# Editing a nanobody against a Streptomyces Beta-Ig-H3/fasciclin protein

The starting design is a 123-residue nanobody that sits across a surface made mostly of β-strands on its target, a Beta-Ig-H3/fasciclin protein from Streptomyces. All structures and outcomes here are a model's predictions, untested by experiment.

Target sequence: MLTLARLARLGLAVGAAAVLAAGLSTSAQAATGALRYFSISGQEFRITNPSDNVCINLQVRPDLIANQTDKTMSVYSGADCTAFVLNLEPGRSVAHIGGPRSVRFIG

Starting nanobody: QVQLQESGGGLVQPGGSLRLSCAASGFTISGYFMSWVRQAPGEGREWVSDIYVKYNFPFYADSVKGRFTIARDNVKNTLYLLMDSLKSDDTAVYYCARGSRGYNSGSGGFDHWGQGTQVTVSS

Here is the predicted structure of the unmutated complex.
Amino acid sequence: MLTLARLARLGLAVGAAAVLAAGLSTSAQAATGALRYFSISGQEFRITNPSDNVCINLQVRPDLIANQTDKTMSVYSGADCTAFVLNLEPGRSVAHIGGPRSVRFIG
Amino acid sequence: QVQLQESGGGLVQPGGSLRLSCAASGFTISGYFMSWVRQAPGEGREWVSDIYVKYNFPFYADSVKGRFTIARDNVKNTLYLLMDSLKSDDTAVYYCARGSRGYNSGSGGFDHWGQGTQVTVSS
């Protein structure tokens, strides 16, 4: 005979598994548009439709970085999305922030 | 010292055009984000447009995109706002502003402001 506590634990386990399964079914997506950045010499670099929720290391440390996508971009001064600096909203840009190394789009 | 002086405001009919100017002194605009911000009566300040002058790289608020053009003249050290297809809700005081170091376009992080120029759109 299952006690009420055992049924509650079983129900919570099933509920937790369902929540975990829903979380695990989240698919990766990409931002629409372009990440654009400029070296101090004025050379432009571009990533079209960048993947979201993954860290992207930049080819150079930019003088200016522009988020011309539909998703918010977190900007980091270190590689591999270490040392957070700021969030850059869709359509926004920033210059003179110490030459960030990496970004992550928030999906 | 750093000064920004706007001009070119006035009264215009709906559908009309104006060109605003912002003469800068005490610094060279090419090293900065330069911006236009407006304030309608009884409202908060609304960001209109930025340009990173060095790369001629402009940005616009959705409310003005396709109607307004930000421009600069590095020789005259002057910023412009070309306003076309003006509507009554464009009525505001228009300010020129300089973005601080590390300015995030559209964020409102300005370290210097002009006095403003009035634009009134009415029939």

Numbering runs sequentially along each chain and follows no antibody scheme. Residues belong to the binder unless marked as the target's.

Phe33 in CDR1 and Tyr52, Tyr55 and Phe57 in CDR2 gather around target Leu64, with Phe59 nearby on target Ala66 and Ser93. Lys54 forms a salt bridge with target Asp63. CDR3 pairs backbone to backbone with a strand, Gly102 meeting target Ala95 and Ser105 meeting target Ser93.

Each variant is made from, and compared with, the best design so far, called the parent.

## Phe57→Gln + Gly106→Asp

Phe57→Gln + Gly106→Asp scores below the parent. The Phe57 ring lies against target Arg36, Phe38, Leu64 and Ala66, while the Gly106 backbone hydrogen-bonds to target Arg92. The model cannot place the variant reliably, so its contacts are unknown. A polar amide may be a poor substitute for a ring on this largely nonpolar patch.

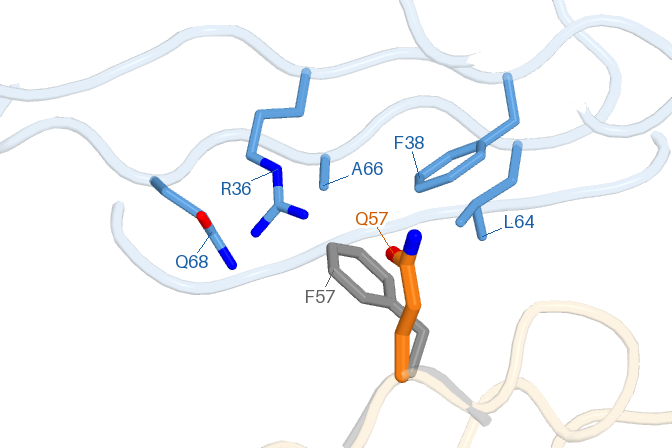
Phe57→Gln laid onto the parent's pose, with the old side chain gray, the new one orange, and target residues including Phe38 and Leu64 blue. Only one of the repeated predictions is pictured each time, with dashes for its possible hydrogen bonds; the description keeps to bonds found in a majority of the models.

## Phe57→Trp + Asn104→Gln

Phe57→Trp + Asn104→Gln is expected to reduce affinity, and it yields no dependable pose. Asn104 only grazes the target around Arg92 and Val94. Tryptophan keeps position 57 aromatic, so size or shape may matter there too, although the glutamine could also be responsible.

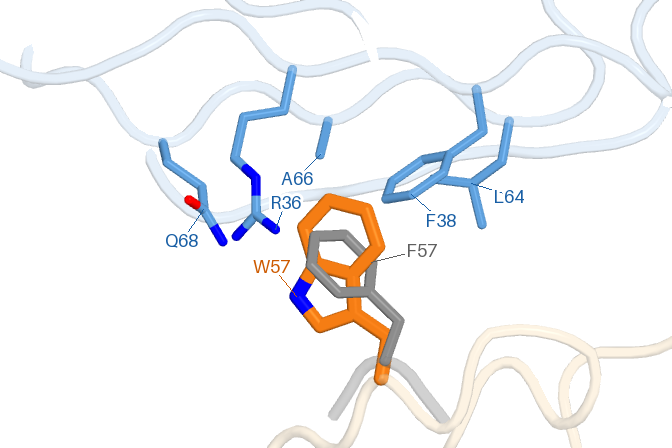
Phe57→Trp beside target Arg36, Phe38, Leu64 and Ala66.

## Phe57→Gln + Tyr103→Thr + Asn104→Trp

Phe57→Gln + Tyr103→Thr + Asn104→Trp comes out behind in the prediction, with its placement uncertain. Both CDR3 residues make only light contact in the parent, whereas Phe57 is well seated. Losing that ring is a plausible cause, but the edits cannot be separated.

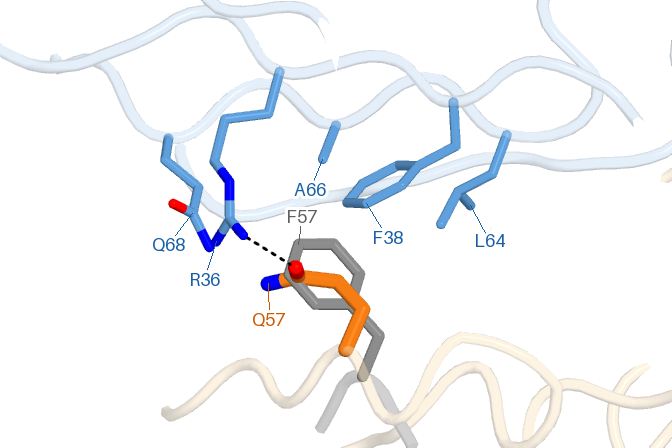
Phe57→Gln among target Arg36, Phe38, Leu64 and Ala66.

## Ser105→Asp + Ser107→Thr

With Ser105→Asp + Ser107→Thr, the nanobody is less likely to bind, by the model. Ser105 hydrogen-bonds to both the backbone and the side chain of target Ser93, while Ser107 just brushes target Arg92. No clear pose emerges. Aspartate adds a charge and cannot donate a hydrogen bond as a hydroxyl does, which may upset this close pairing.

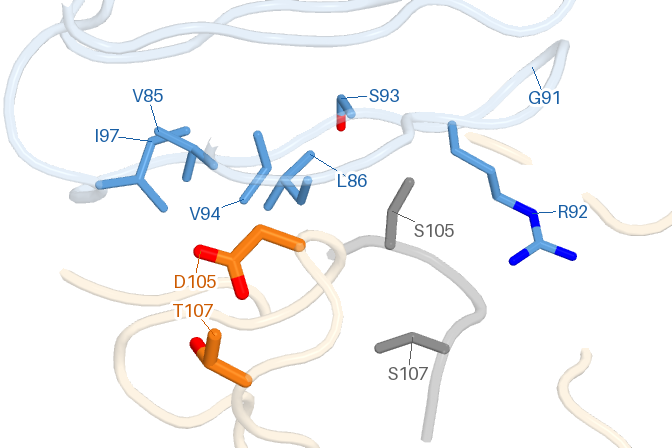
Ser105→Asp + Ser107→Thr laid onto the parent's pose, near target Arg92, Ser93 and Val94.

## Gly102→Thr + Asn104→Val

Gly102→Thr + Asn104→Val scores above the parent. Position 102 gives up its backbone hydrogen bond with target Ala95 and keeps only glancing contact. Val104, however, settles against target Arg92 and Val94, which asparagine hardly reached. A compact nonpolar side chain suits a neighboring valine, and that packing may outweigh the lost bond. Both edits are carried forward.

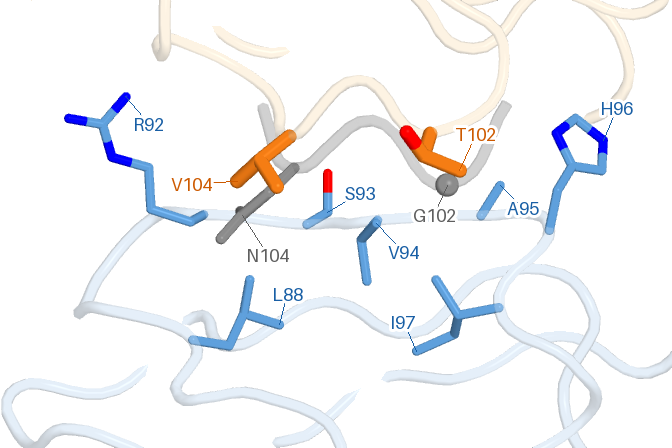
Gly102→Thr + Asn104→Val along target Arg92, Val94, Ala95 and His96.

## Phe33→Tyr + Tyr55→Ile

Phe33→Tyr + Tyr55→Ile is predicted to be harmful. Tyr33 gains hydrogen bonds to target Ser93 and the backbone of target Val94. Tyr55 had hydrogen-bonded to the target's Asp63 and Ser39 backbone and covered its Phe38, Gly42 and Leu64, whereas Ile55 meets only target Phe38. Ser105 also loses a bond to the backbone of target Ser93. The losses appear to exceed the gains, and the parent stays.

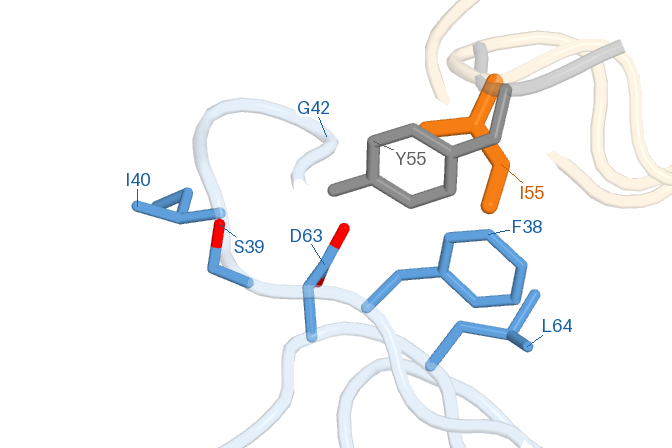
Tyr55→Ile facing target Phe38, Ser39, Asp63 and Leu64.

## Phe33→Tyr + Gly109→Asn

Phe33→Tyr + Gly109→Asn is expected to enhance affinity. Phe33 simply rested against target Leu64, Ser93 and Val94. Tyrosine keeps the packing with target Val94 and hydrogen-bonds to its backbone and to target Ser93. Asn109, like the glycine, has no lasting target contact, so the added hydroxyl is the likelier explanation, though it is not tested alone. Both edits join the parent.

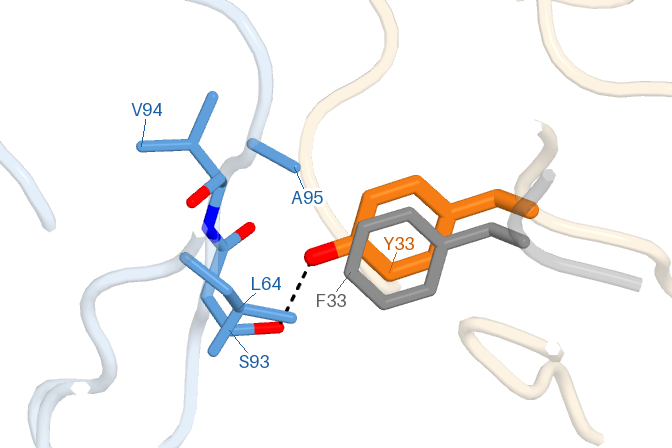
Phe33→Tyr next to target Leu64, Ser93, Val94 and Ala95.

## Tyr33→Phe + Tyr55→Arg

Tyr33→Phe + Tyr55→Arg scores far below the parent, and its position on the target is unresolved. It removes the newly gained hydroxyl at 33 and replaces the ring at 55 with a flexible, charged chain. Arginine could in principle pair with target Asp63, but it may fit poorly against target Phe38 and Leu64.

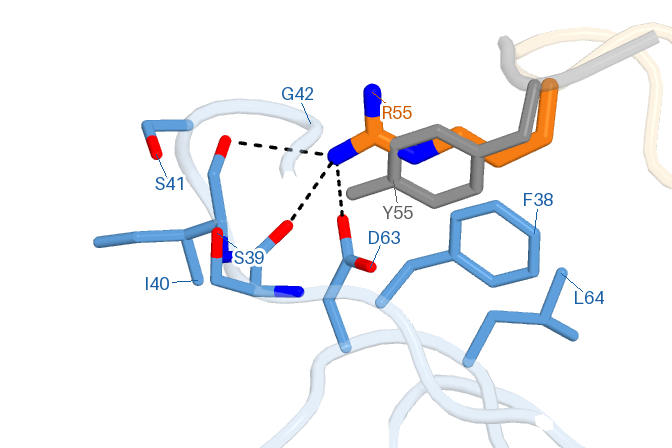
Tyr55→Arg near target Phe38, Asp63 and Leu64.

## Tyr55→Ile + Phe110→Tyr

The prediction puts Tyr55→Ile + Phe110→Tyr far behind. Ile55 retains contact with target Phe38 and Leu64 but lacks the tyrosine's hydrogen bonds. Tyr52 picks up target Asp63, and Phe59 shifts from target Gly91 to Ser93. Position 110 has no stable contact before or after. The lost bonds may contribute, but the contacts do not explain so large a drop.

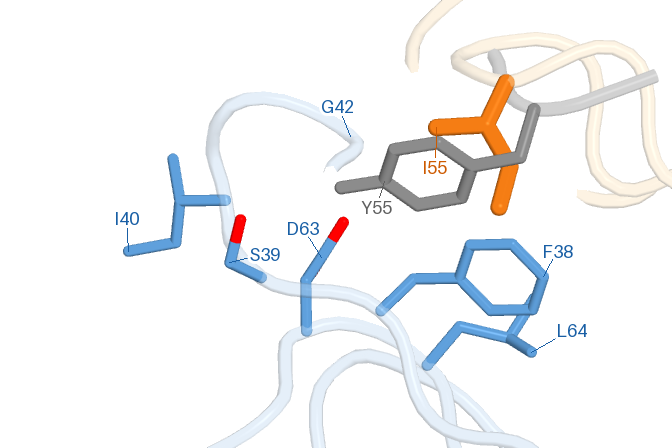
Tyr55→Ile with target Phe38, Gly42, Asp63 and Leu64.

## Tyr55→Ile + Ser100→Pro

Tyr55→Ile + Ser100→Pro is expected to reduce affinity. Position 55 again keeps only its packing against target Phe38 and Leu64, and neither residue at 100 engages the target steadily. New hydrogen bonds link Tyr52 to target Asp63, and Arg101 and Thr102 to target His96, yet they apparently do not make up for the tyrosine.

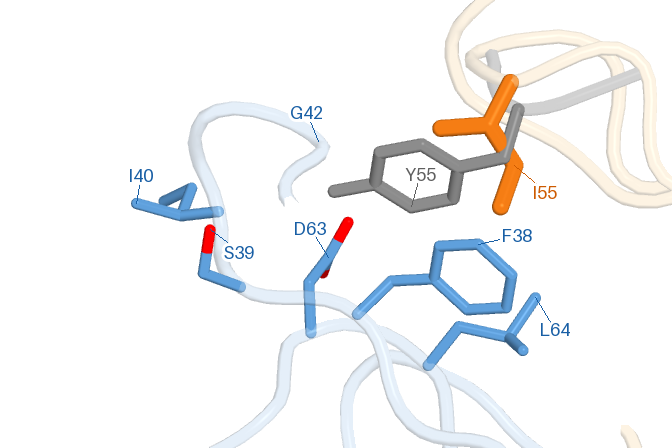
Tyr55→Ile beside target Phe38, Ser39, Asp63 and Leu64.

## Tyr33→Ile + Tyr55→Phe

By the model, Tyr33→Ile + Tyr55→Phe makes binding much less likely. There is no trustworthy pose to inspect. Both tyrosines hydrogen-bond to the target in the parent, and neither replacement side chain can do so. That loss, along with the missing ring at 33, may account for the result.

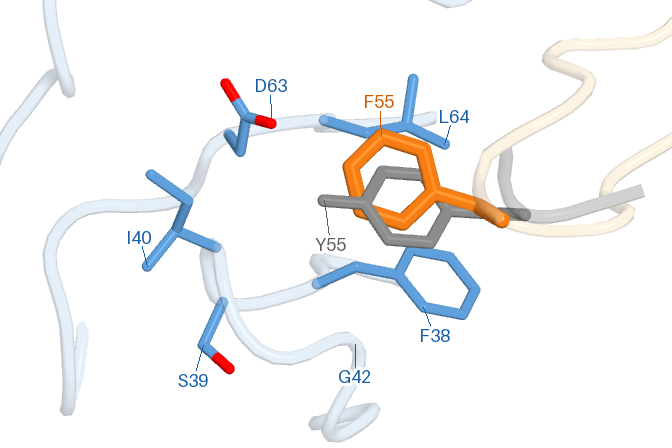
Tyr55→Phe near target Phe38, Ser39 and Asp63.

## Gly31→Ser + Ser105→Tyr

Gly31→Ser + Ser105→Tyr is predicted to be very harmful, and the model settles on no reliable arrangement. Gly31, in CDR1, only skims target His96, but Ser105 is held close to target Ser93 by hydrogen bonds. A bulky ring there could keep the two backbones apart.

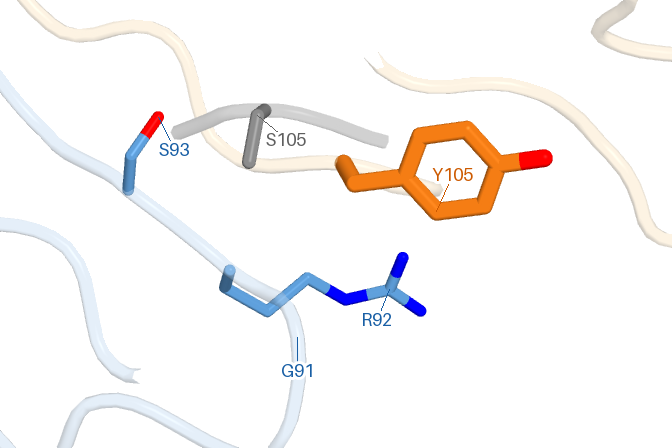
Ser105→Tyr laid onto the parent's pose, by target Gly91, Arg92 and Ser93.

## Phe57→Leu + Val104→Pro

Phe57→Leu + Val104→Pro comes out far behind in the prediction and cannot be placed with confidence. Leucine is nonpolar but lacks the flat face that Phe57 offers target Arg36 and Phe38. Proline replaces a valine seated on target Arg92 and Val94, and it restricts the backbone just before Ser105. Either change could disturb the fit.

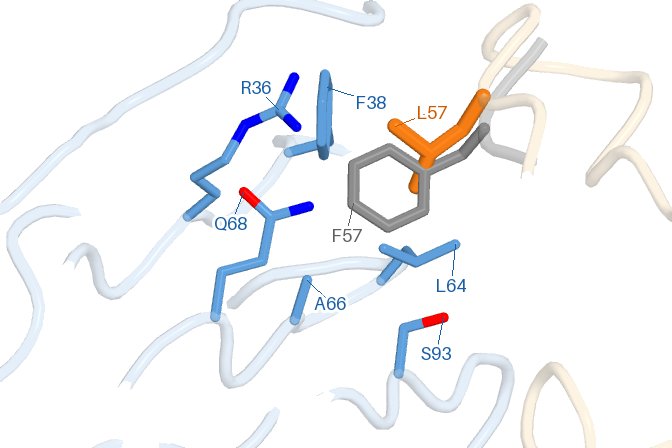
Phe57→Leu among target Arg36, Phe38, Leu64 and Ala66.

## Lys54→Tyr + Tyr103→Val + Val104→Thr

A large loss of affinity is expected from Lys54→Tyr + Tyr103→Val + Val104→Thr. The variant removes the charge that pairs with target Asp63 and puts a hydroxyl where valine met target Val94. Tyr103 had only slight contact. With the new pose uncertain, the lost salt bridge and the more polar residue at 104 are both reasonable suspects.

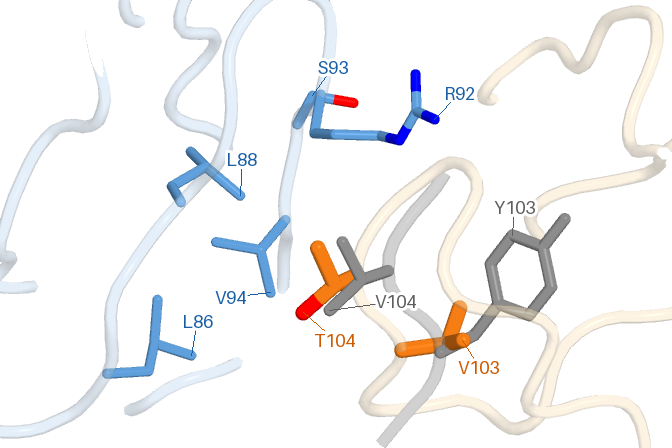
Tyr103→Val + Val104→Thr near target Leu88, Arg92 and Val94.

## Tyr55→Ile + Phe59→Ala

Tyr55→Ile + Phe59→Ala comes out ahead in the prediction. Ile55 gives up the tyrosine's hydrogen bonds and rests on target Phe38 and Leu64, while Tyr52 bonds to target Asp63. Ala59 loses the ring's contact with target Gly91.

Much the same arrangement around Ile55 appears in variants that score below their parent, so the contacts do not explain the gain. Trimming position 59 may let CDR2 seat the isoleucine better. The two edits are carried forward together.

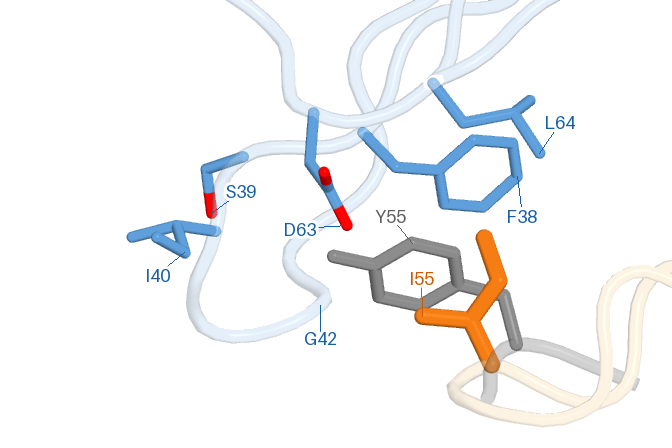
Tyr55→Ile facing target Phe38, Asp63 and Leu64.

## Tyr52→Phe + Ser105→Ala + Gly106→Leu

Tyr52→Phe + Ser105→Ala + Gly106→Leu scores far below the parent, with no convincing pose. Tyr52 now hydrogen-bonds to target Asp63 and His96, which a phenylalanine ring cannot do. The other edits remove a hydroxyl beside target Ser93 and add bulk where the backbone bonds to target Arg92. Any of these could contribute.

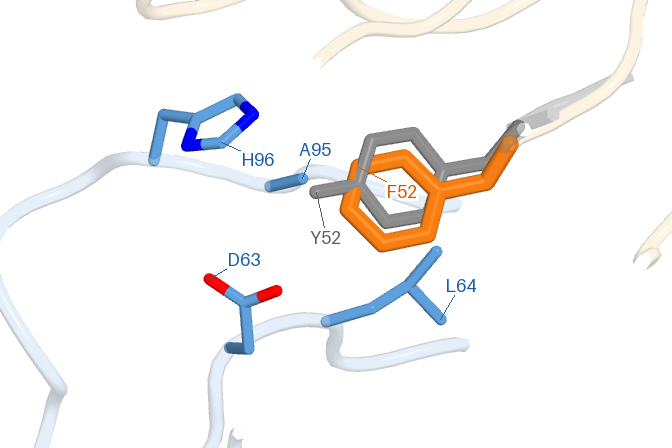
Tyr52→Phe with target Asp63, Leu64, Ala95 and His96.

## Tyr33→Phe + Ile55→Tyr + Val104→Pro

With Tyr33→Phe + Ile55→Tyr + Val104→Pro, binding is far less likely, by the model. Tyr55 recovers its old contacts, and Pro104 touches target Leu88 as well as Val94. However, position 33 loses its hydrogen bonds, as do Tyr52 to target Asp63 and Gly106 to target Arg92. The added packing, including Arg101 and Thr102 against target His96, apparently cannot offset these losses or possible strain from the proline.

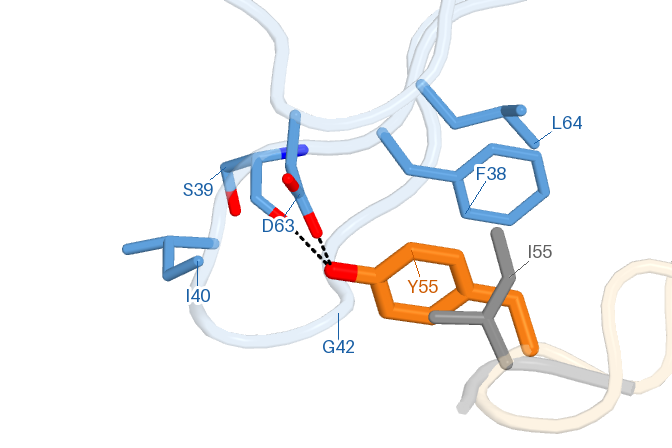
Ile55→Tyr beside target Phe38, Ser39, Asp63 and Leu64.

## Gly99→Pro + Ser100→Pro + Phe110→Tyr

Gly99→Pro + Ser100→Pro + Phe110→Tyr is predicted to be helpful. None of these CDR3 positions holds a target contact before or after. Elsewhere, Arg101 gains hydrogen bonds to target His96, Tyr33 shifts its packing from target Val94 to Ala95, and Gly106 loses its bond to target Arg92. The effect seems indirect, perhaps because prolines stiffen the loop in a suitable shape. All three edits are kept.

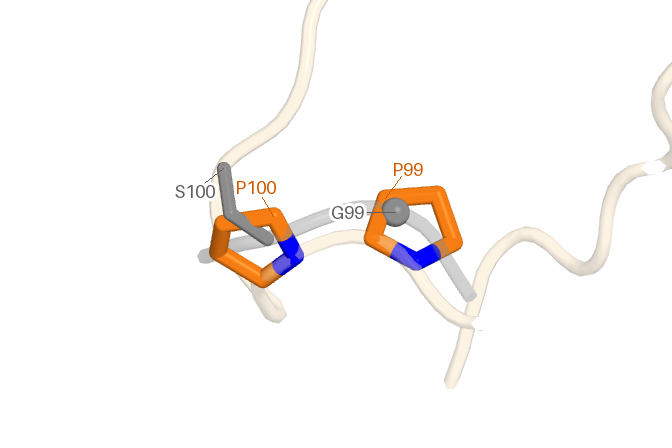
Gly99→Pro + Ser100→Pro, with no target residue near enough to be drawn.

## The resulting design

This last variant is the best overall and scores far above the starting design, with a confidently predicted interface. It carries Phe33→Tyr + Tyr55→Ile + Phe59→Ala + Gly99→Pro + Ser100→Pro + Gly102→Thr + Asn104→Val + Gly109→Asn + Phe110→Tyr.

Final nanobody: QVQLQESGGGLVQPGGSLRLSCAASGFTISGYYMSWVRQAPGEGREWVSDIYVKINFPAYADSVKGRFTIARDNVKNTLYLLMDSLKSDDTAVYYCARPPRTYVSGSGNYDHWGQGTQVTVSS

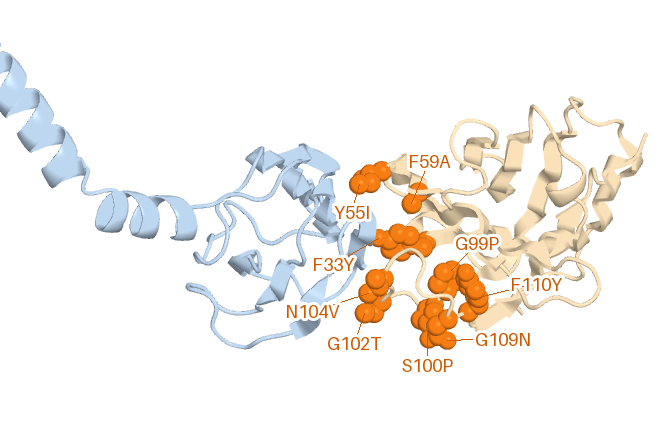
The whole final complex, with the target pale blue, the binder pale orange, and side chains that differ from the start as orange spheres.

## What this target wants from a binder

Every variant combines edits, so preferences at single positions are inferences. The predictions favor nonpolar cover over target Phe38 and Leu64, supplied by Phe57 and Ile55. Isoleucine at 55 comes out ahead only when introduced with Ala59; with Phe59 in place, the leading designs keep tyrosine. Around that patch they favor polar partners: Lys54 for target Asp63, Tyr52 between target Asp63 and His96, and Tyr33 for the target's Ser93 and Val94 backbone.

In CDR3, they favor a backbone that pairs with the target's strand, with Tyr103 opposite target Ala95 and a small Ser105 opposite target Ser93. Val104 supplies compact packing against target Val94, while Arg101 and Thr102 hydrogen-bond to target His96. Prolines fit at 99 and 100, off the contact surface, at least together with Tyr110.

The predictions argue against replacing Phe57, whether with a polar, larger or aliphatic residue, and against removing the charge at 54 or the hydroxyls at 33 and 52. They also disfavor variants with proline at 104, or with charge or bulk at 105, where the binder's backbone runs close to the target's.